# Editing a nanobody against a Campylobacter BRO-N protein

The target is a BRO-N domain-containing protein from Campylobacter helveticus, possibly just one domain of it.

Target sequence: MNKELIFQREGQEIRIIKDESGEPLFCLRDICDSLKMENPANIKNAILKEFELPILNICSFDTGYGIKEFTMITEPQLYFILMRSDKPKARDFRQWVIN

Starting nanobody: QVQLVESGGGLVQAGGSLRLSCAASGFTVSSAPLYWYRQAPGKEREWVAAIDLEDGATRYADSVKGRFTISRDNAKNTVYLQMNSLKPEDTAVYYCNVQIPRYIRAPRSYWGQGTQVTVSA

A model of the two together, with the target as the first chain:
């Protein structure tokens, strides 16, 4: 039951977990890789500023090279990124999230 | 098992300085994001400063930027908050907080008991 959920789309994998209230948290690195965003740190800082947060959620995953910690974002935070992006894959992703 | 014990609070005049300490046990301060929060009487607890786990970046609430510095000493397993140019509005109970990562789950939050800081005019 405590297993990561992976969303696969066109050969891209996005790690997802549920928080204690059952809401999804998305691995920021996977989102950025899927959308080919070059600077995940700038995206993270934009979220922190927009949502007035000190730090984003974290989660540990097995990477095959050990257990590592990853920044996790909420669905509203994901939507914030998607609505600001003009990347082609972001438009498709926005449609998926809405649906 | 996880414990956070704050110390270093007290009474100080406006313009003065104070250093808070947070002794940690049950985890290493280098393995989790670390925070300071404060709560003034009749107000909600508010975030003050943080050290991010991923990149070690420090972040501050706008009200304390340039005056407060969060740091850690891995050898002593202790987190610090250096508070300079203190103002009466900094008067509050200050709390140390850690968000310990968990495997495939949201992190678990732990709090210290708090230490009182009082800044007189």
């Amino acid at each position: 039951m405590n297993k990561e959920l992976i969303f696969q789309r066109e050969g891209q994998e996005i790690r997802i977990i549920k928080d204690e209230s059952g809401e999804p948290l998305f691995c920021l690195r996977d989102i950025c890789d899927s959308l080919k965003m070059e600077n995940p740190a700038n995206i993270k800082n934009a979220i922190l500023k927009e949502f007035e947060l000190p730090i984003l959620n974290i989660c540990s995953f097995d990477t095959g090279y050990g257990i590592k910690e990853f920044t996790m974002i909420t669905e509203p935070q994901l939507y914030f990124i998607l609505m600001r992006s003009d990347k082609p894959k972001a438009r498709d992703f926005r449609q998926w999230v809405i649906n | 098992q996880v414990q956070l014990v704050e110390s270093g609070g007290g009474l100080v005049q406006a313009g003065g300085s104070l250093r808070l300490s947070c002794a940690a046990s049950g985890f290493t301060v280098s393995s989790a994001p670390l925070y300071w929060y404060r709560q003034a009487p009749g107000k909600e607890r508010e975030w003050v400063a943080a050290i991010d786990l991923e990149d070690g970046a420090t972040r501050y609430a706008d009200s304390v930027k340039g005056r407060f510095t969060i740091s850690r000493d891995n050898a002593k397993n202790t987190v610090y908050l250096q508070m300079n140019s203190l103002k009466p509005e900094d008067t509050a109970v200050y709390y140390c907080n850690v968000q310990i990562p968990r495997y495939i789950r949201a992190p678990r939050s732990y709090w210290g008991q708090g230490t009182q800081v009082t800044v007189s005019a």

Numbering runs sequentially along each chain, without an antibody scheme. The nanobody's CDR3 loop lies along a target strand, pairing backbone to backbone with target S60. CDR1, CDR2 and framework W47 gather around target P54 and I55, while acidic CDR2 residues face target K44.

All structures and binding outcomes here are computed, and none has been measured. Each mutant is compared with the baseline, the best design so far.

## Y to F at position 35, R to F at position 102

Binder Y35 rests on target P54 and I55, while R102 forms a salt bridge with target E20 and a backbone bond with S60. What do phenylalanines do here?

The pair is predicted to weaken binding, and no reliable pose emerges. Losing the hydroxyl or the charge could be responsible.

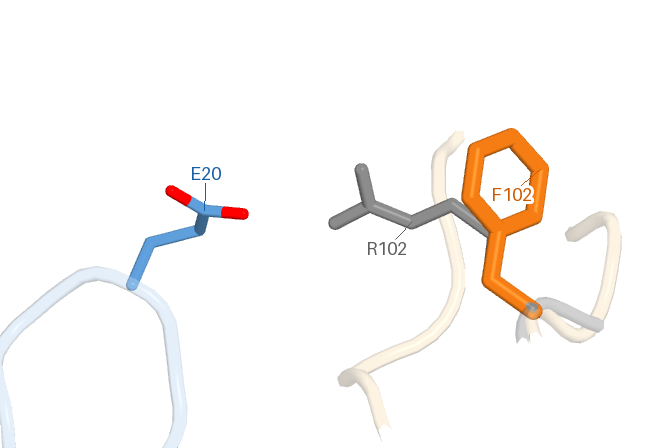
R to F at position 102 near target E20, with the old side chain gray, the new one orange and the target blue. The close-ups each come from a single predicted structure, whose polar contacts are dashed; the text counts only contacts that most of the models share.

## A to V at position 50, Y to F at position 103

Binder A50 touches target I55, and Y103 lies against target F61, D62 and I67. How do these conservative edits fare?

They are predicted to weaken binding greatly, leaving the pose uncertain. Valine may crowd I55, or the tyrosine hydroxyl may matter.

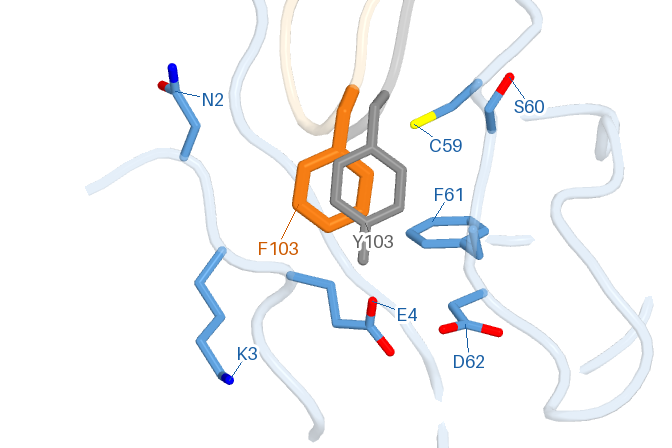
Y to F at position 103, overlaid on the baseline pose, near target F61 and D62.

## D to S at position 52

Binder D52 pairs with target K44 and touches I55. What happens with a small, neutral side chain?

Predicted binding weakens sharply, with no dependable pose. Serine cannot form a salt bridge, so the charge facing K44 probably matters.

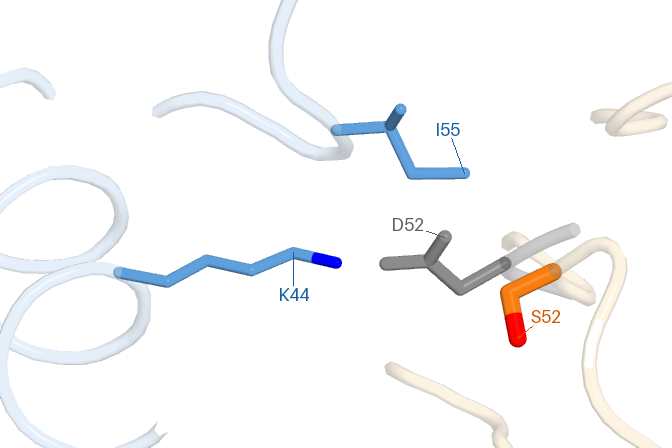
D to S at position 52, overlaid on the baseline pose, with target K44 and I55.

## L to G at position 53, P to L at position 107

Binder L53 meets target E69, and P107 meets target I58. What follows from shrinking one and enlarging the other?

The mutant is predicted to bind far more weakly, and its placement is unclear. Both edits could loosen their loops.

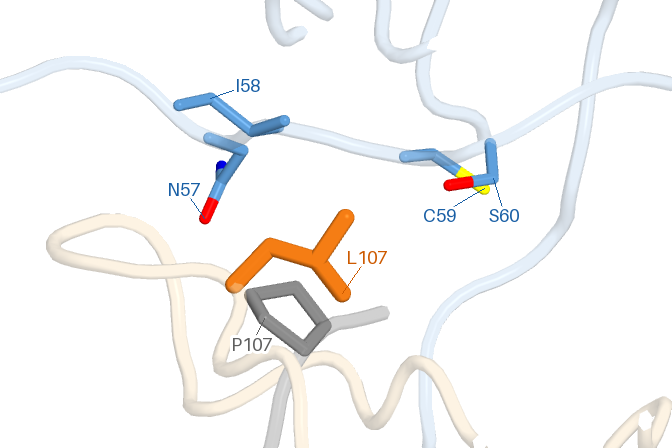
P to L at position 107 beside target N57 to S60.

## A to F at position 50, D to G at position 52

Both binder residues touch target I55, and D52 also pairs with target K44. What if bulk shifts from one to the other?

Binding is predicted to weaken, without a trustworthy pose. Losing the aspartate again is a plausible cause, though phenylalanine may contribute.

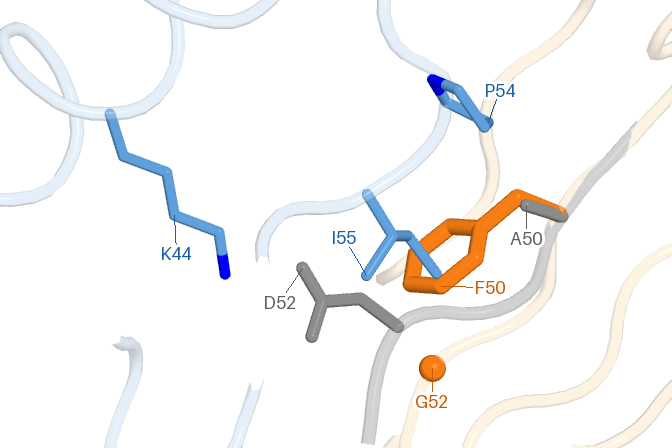
A to F at position 50 and D to G at position 52, overlaid on the baseline pose, with target K44, P54 and I55.

## I to R at position 104

Binder I104 touches target K3 and E4, and its backbone bonds to S60. How does a positive charge fare?

Predicted binding is essentially unchanged. R104 keeps the backbone bond, forms a salt bridge with E4 and reaches F61. The cost of drawing charges out of water may offset the gain.

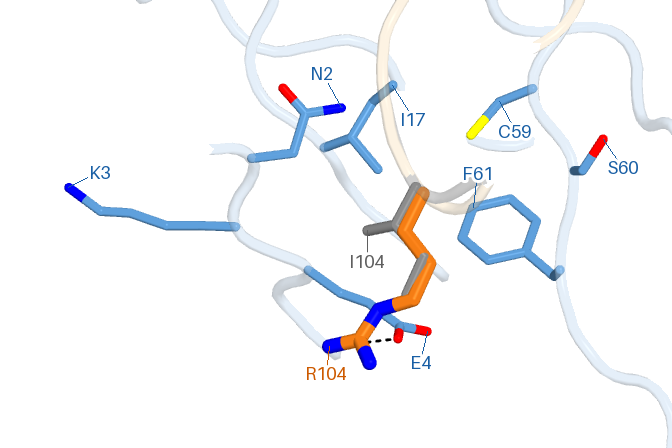
I to R at position 104 near target K3, E4 and F61.

## R to Y at position 59, A to N at position 106

Binder R59 rests on target L48, close to the like-charged K44. A106 grazes target I17, D19, L25 and I58. What do tyrosine and asparagine bring?

Together they are predicted to weaken binding severely, and the pose is unresolved. Any relief from repulsion seems outweighed, perhaps by poor fit at either position.

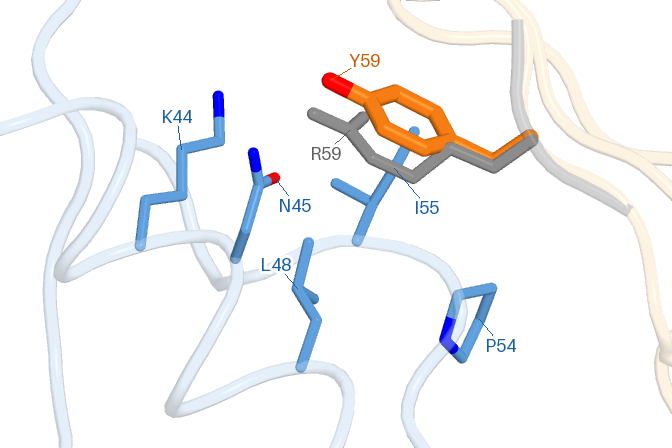
R to Y at position 59, overlaid on the baseline pose, near target K44, L48 and P54.

## R to N at position 59, R to M at position 105

Binder R59 sits by target L48 and K44, and R105 touches target N2. What does removing both charges do?

It is predicted to weaken binding, with no convincing pose. Arginine's reach at position 59 may be useful, but neither edit is tested alone.

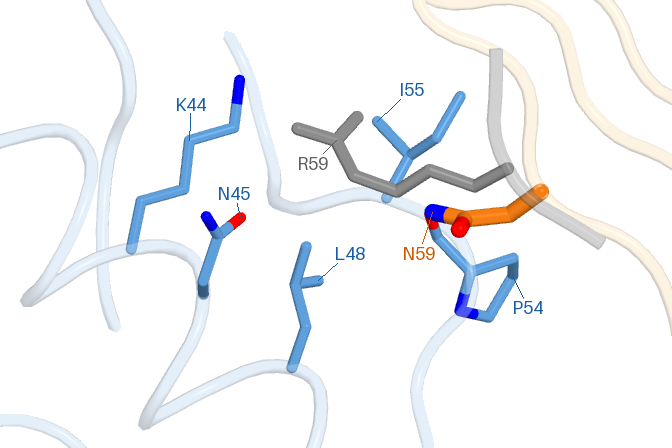
R to N at position 59 near target K44, L48 and P54.

## I to W at position 104

Binder I104 lies against target K3 and E4 and bonds to the S60 backbone. How does a large aromatic fare?

This edit is predicted to strengthen binding greatly, and the mutant becomes the baseline. W104 keeps the backbone bond and spreads over target E4, I6, R15 and F61, probably burying surface that isoleucine cannot reach. Elsewhere, binder R59 now touches target P54 and hydrogen-bonds to its backbone.

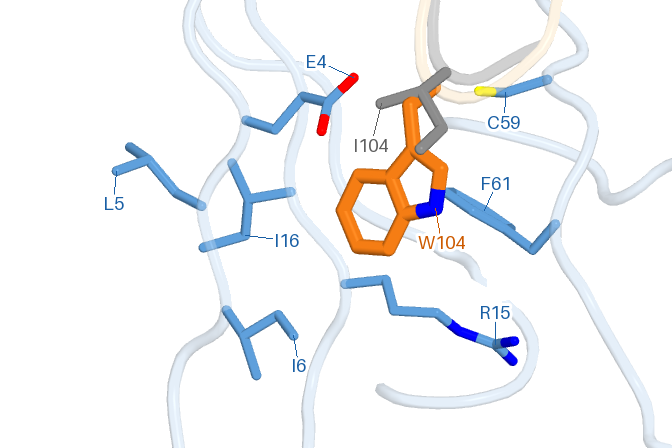
I to W at position 104 among target E4, I6, R15 and F61.

## D to Y at position 55

Binder D55 only brushes target K44. What happens when it becomes aromatic?

Predicted binding weakens steeply. Y55 finds no steady partner, binder A50 leaves target I55, and binder E54 loses its bonds to target K44 and T71. The aspartate may help organize CDR2.

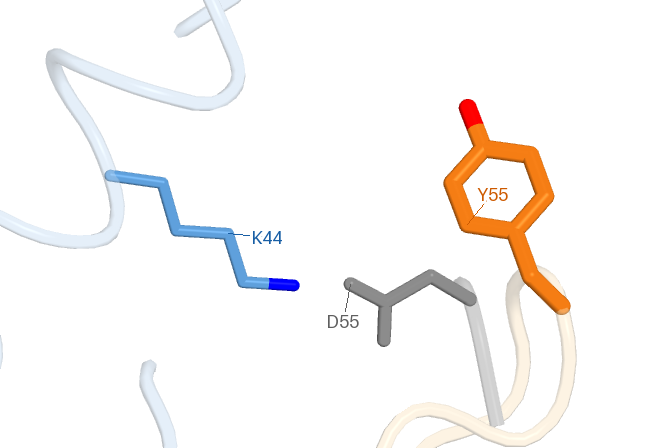
D to Y at position 55 with target K44.

## D to K at position 55

What if binder D55, at the fringe of target K44, has its charge reversed?

This too is predicted to weaken binding greatly. K55 makes no lasting contact, and binder E54 loses its hydrogen bond to target T71. Both replacements suggest that an acid near K44 helps even with little direct contact.

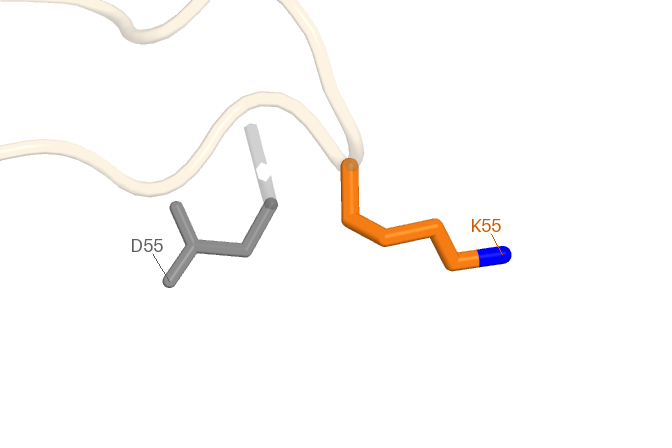
D to K at position 55, with the earlier binder overlaid on the new pose.

## P to N at position 33, R to L at position 105

Binder P33 rests on target I55 and I58, while R105 now only skims target I17, I58 and C59. How does this pair fare?

It is predicted to strengthen binding substantially, and both edits join the baseline. N33 keeps only I55, and L105 remains a glancing contact. The gains appear in CDR2: binder L53 reaches target I58, E54 bonds to the target T71 backbone, and D55 forms a salt bridge with target K44. The loop may settle more closely, but neither edit can be credited alone.

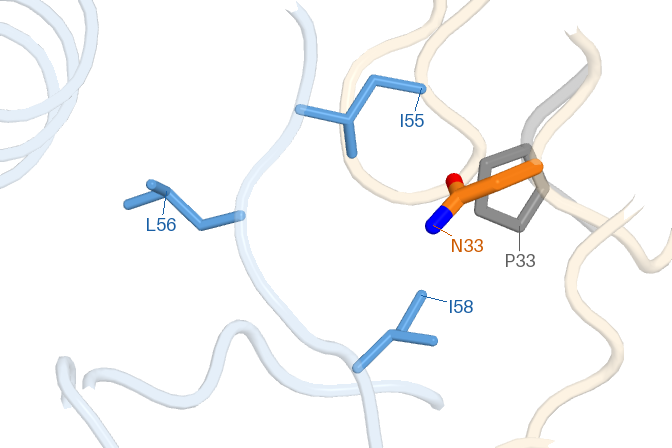
P to N at position 33 near target I55, L56 and I58.

## P to M at position 101

Binder P101 sits on target I58 and E69. What does a flexible side chain change?

The edit is predicted to weaken binding. M101 trades I58 for S60, although binder R102 and Y103 gain backbone hydrogen bonds to target S60. Proline's rigidity or its fit against I58 may be worth more.

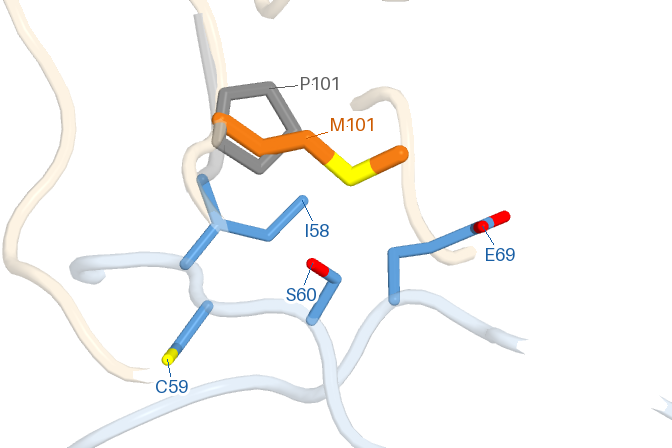
P to M at position 101 with target I58, S60 and E69.

## R to N at position 102, Y to R at position 103

Binder R102 now holds just its backbone bond to target S60, and Y103 covers target F61, D62 and I67. What if the arginine moves along by one?

Weaker binding is predicted. N102 keeps the backbone bond, while R103 bonds to S60 and forms a salt bridge with D62 but leaves F61. The lost aromatic packing may outweigh these gains.

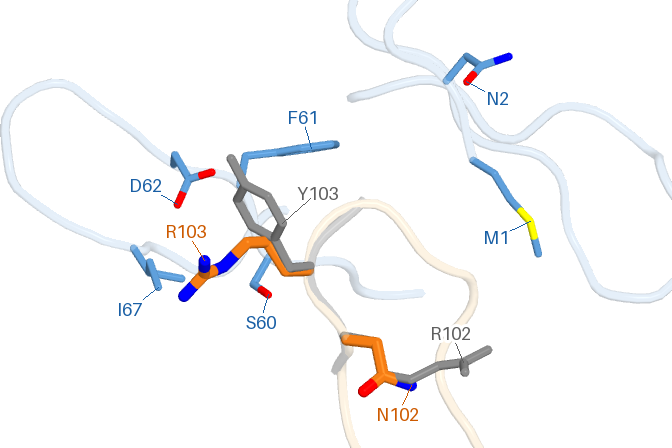
R to N at position 102 and Y to R at position 103 near target S60, F61, D62 and I67.

## D to T at position 52, Y to G at position 103

Binder D52 pairs with target K44, and Y103 covers target F61, D62 and I67. How do threonine and glycine compare?

They are predicted to weaken binding drastically, and no firm pose is found. Removing the acid or the ring could explain it.

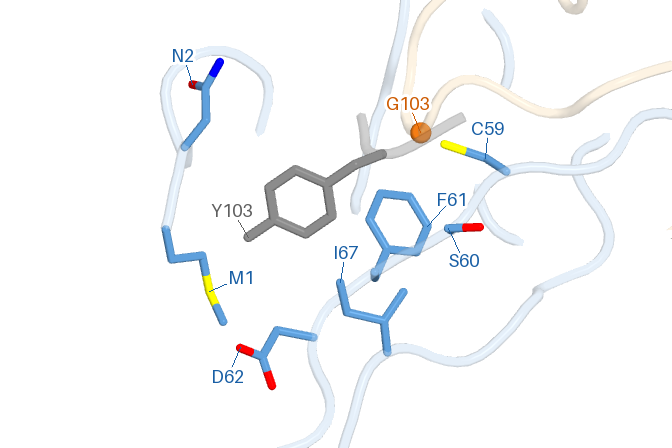
Y to G at position 103, overlaid on the baseline pose, near target F61, D62 and I67.

## R to S at position 102, Y to L at position 103

Binder R102 bonds to the target S60 backbone, next to Y103 on target F61, D62 and I67. What do smaller side chains do?

Binding is predicted to weaken. S102 keeps the backbone bond, and L103 touches S60, F61 and I67 but not D62. Leucine may cover this patch less well, though losing arginine could also count.

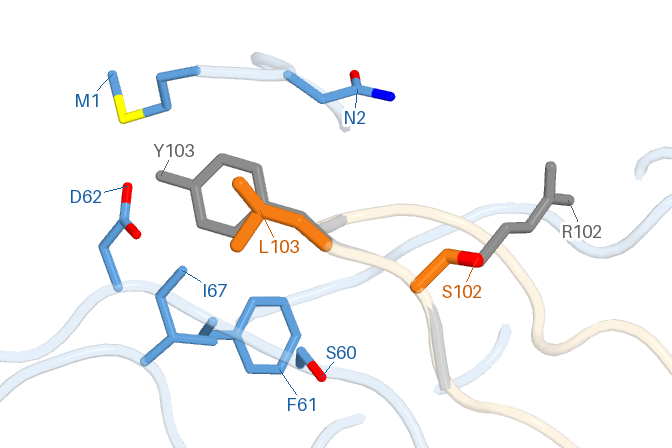
R to S at position 102 and Y to L at position 103 near target S60, F61, D62 and I67.

## Y to W at position 35

Binder Y35 lies on target P54 and I55. What does a larger ring do?

Predicted binding stays about level, so tyrosine remains. W35 keeps only I55, while binder A50 picks up target P54 and Q99 bonds to target N57. These shifts seem to balance.

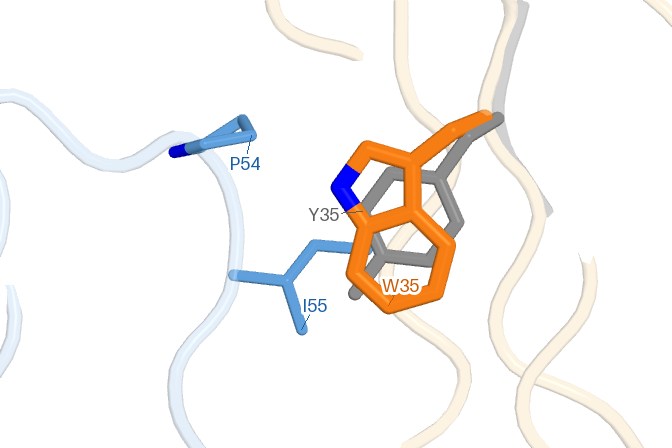
Y to W at position 35 with target P54 and I55.

## D to S at position 55, W to S at position 104

Binder D55 pairs with target K44, and W104 now covers target N2, I6, R15 and F61. How do serines fare?

They are predicted to weaken binding markedly. S55 has no stable contact, and S104 bonds to target E4 and S60 but gives up the broad packing. Both losses probably contribute.

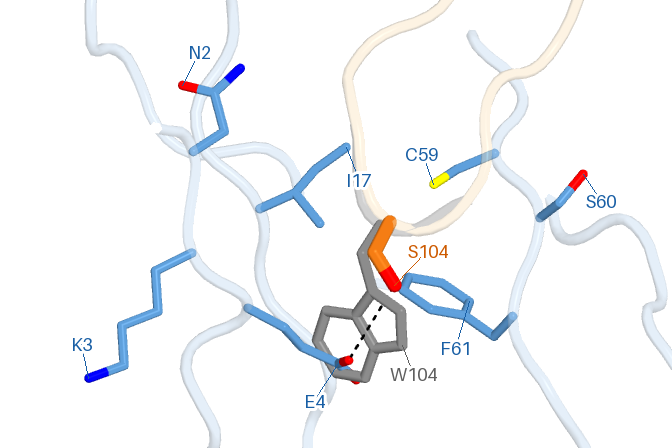
W to S at position 104 near target N2, E4, S60 and F61.

## D to Y at position 52, R to S at position 102

Binder D52 meets target K44 and I55, and R102 pairs with the target S60 backbone. What does this combination do?

Predicted binding is far weaker, with no credible pose. The result fits the other mutants lacking D52, although the serine may share responsibility.

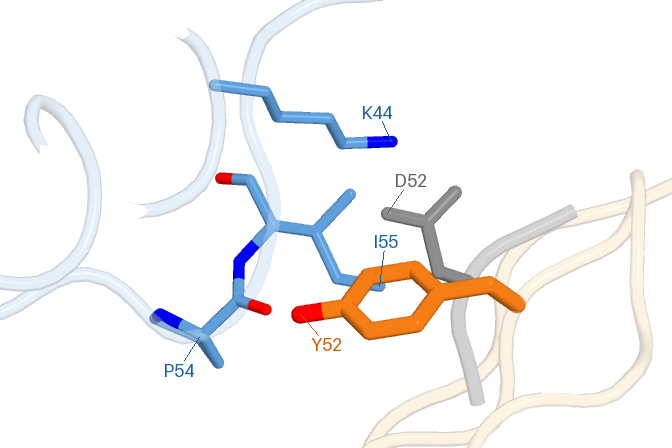
D to Y at position 52, overlaid on the baseline pose, with target K44, P54 and I55.

## The final design

The best design carries P to N at position 33, I to W at position 104 and R to L at position 105. It has a confidently modelled interface and is predicted to bind far more strongly than the start.

Final sequence: QVQLVESGGGLVQAGGSLRLSCAASGFTVSSANLYWYRQAPGKEREWVAAIDLEDGATRYADSVKGRFTISRDNAKNTVYLQMNSLKPEDTAVYYCNVQIPRYWLAPRSYWGQGTQVTVSA

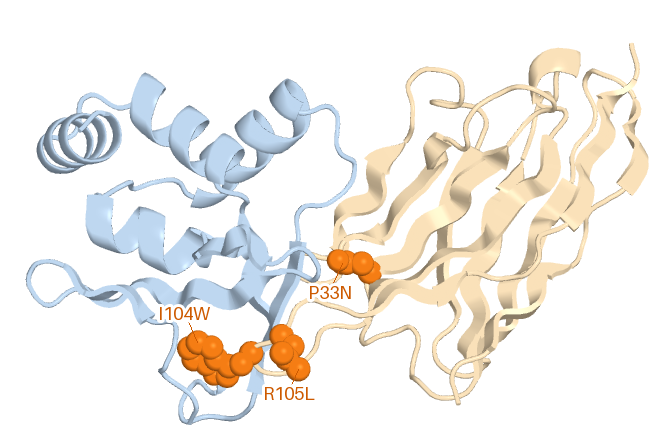
The final complex, with the target pale blue, the binder pale orange and the changed side chains as orange spheres.

## What this target wants

The predictions favor a CDR3 that pairs with target S60 through the backbone of binder positions 102 and 104. Position 104 does best with a broad tryptophan over target I6, R15 and F61. They also favor proline at 101, against target I58, and keeping tyrosine at 103, although that residue is only ever edited alongside another.

Around target K44, the predictions favor acids: binder D52 and D55, with E54 also reaching target T71. Target P54 and I55 suit an aromatic at binder position 35, either tyrosine or tryptophan. N33 and L105 are supported as a pair.

The predictions argue against removing the CDR2 aspartates or trading broad packing for a polar contact. A new salt bridge need not improve predicted binding, and a residue that scarcely touches the target may still be costly to replace.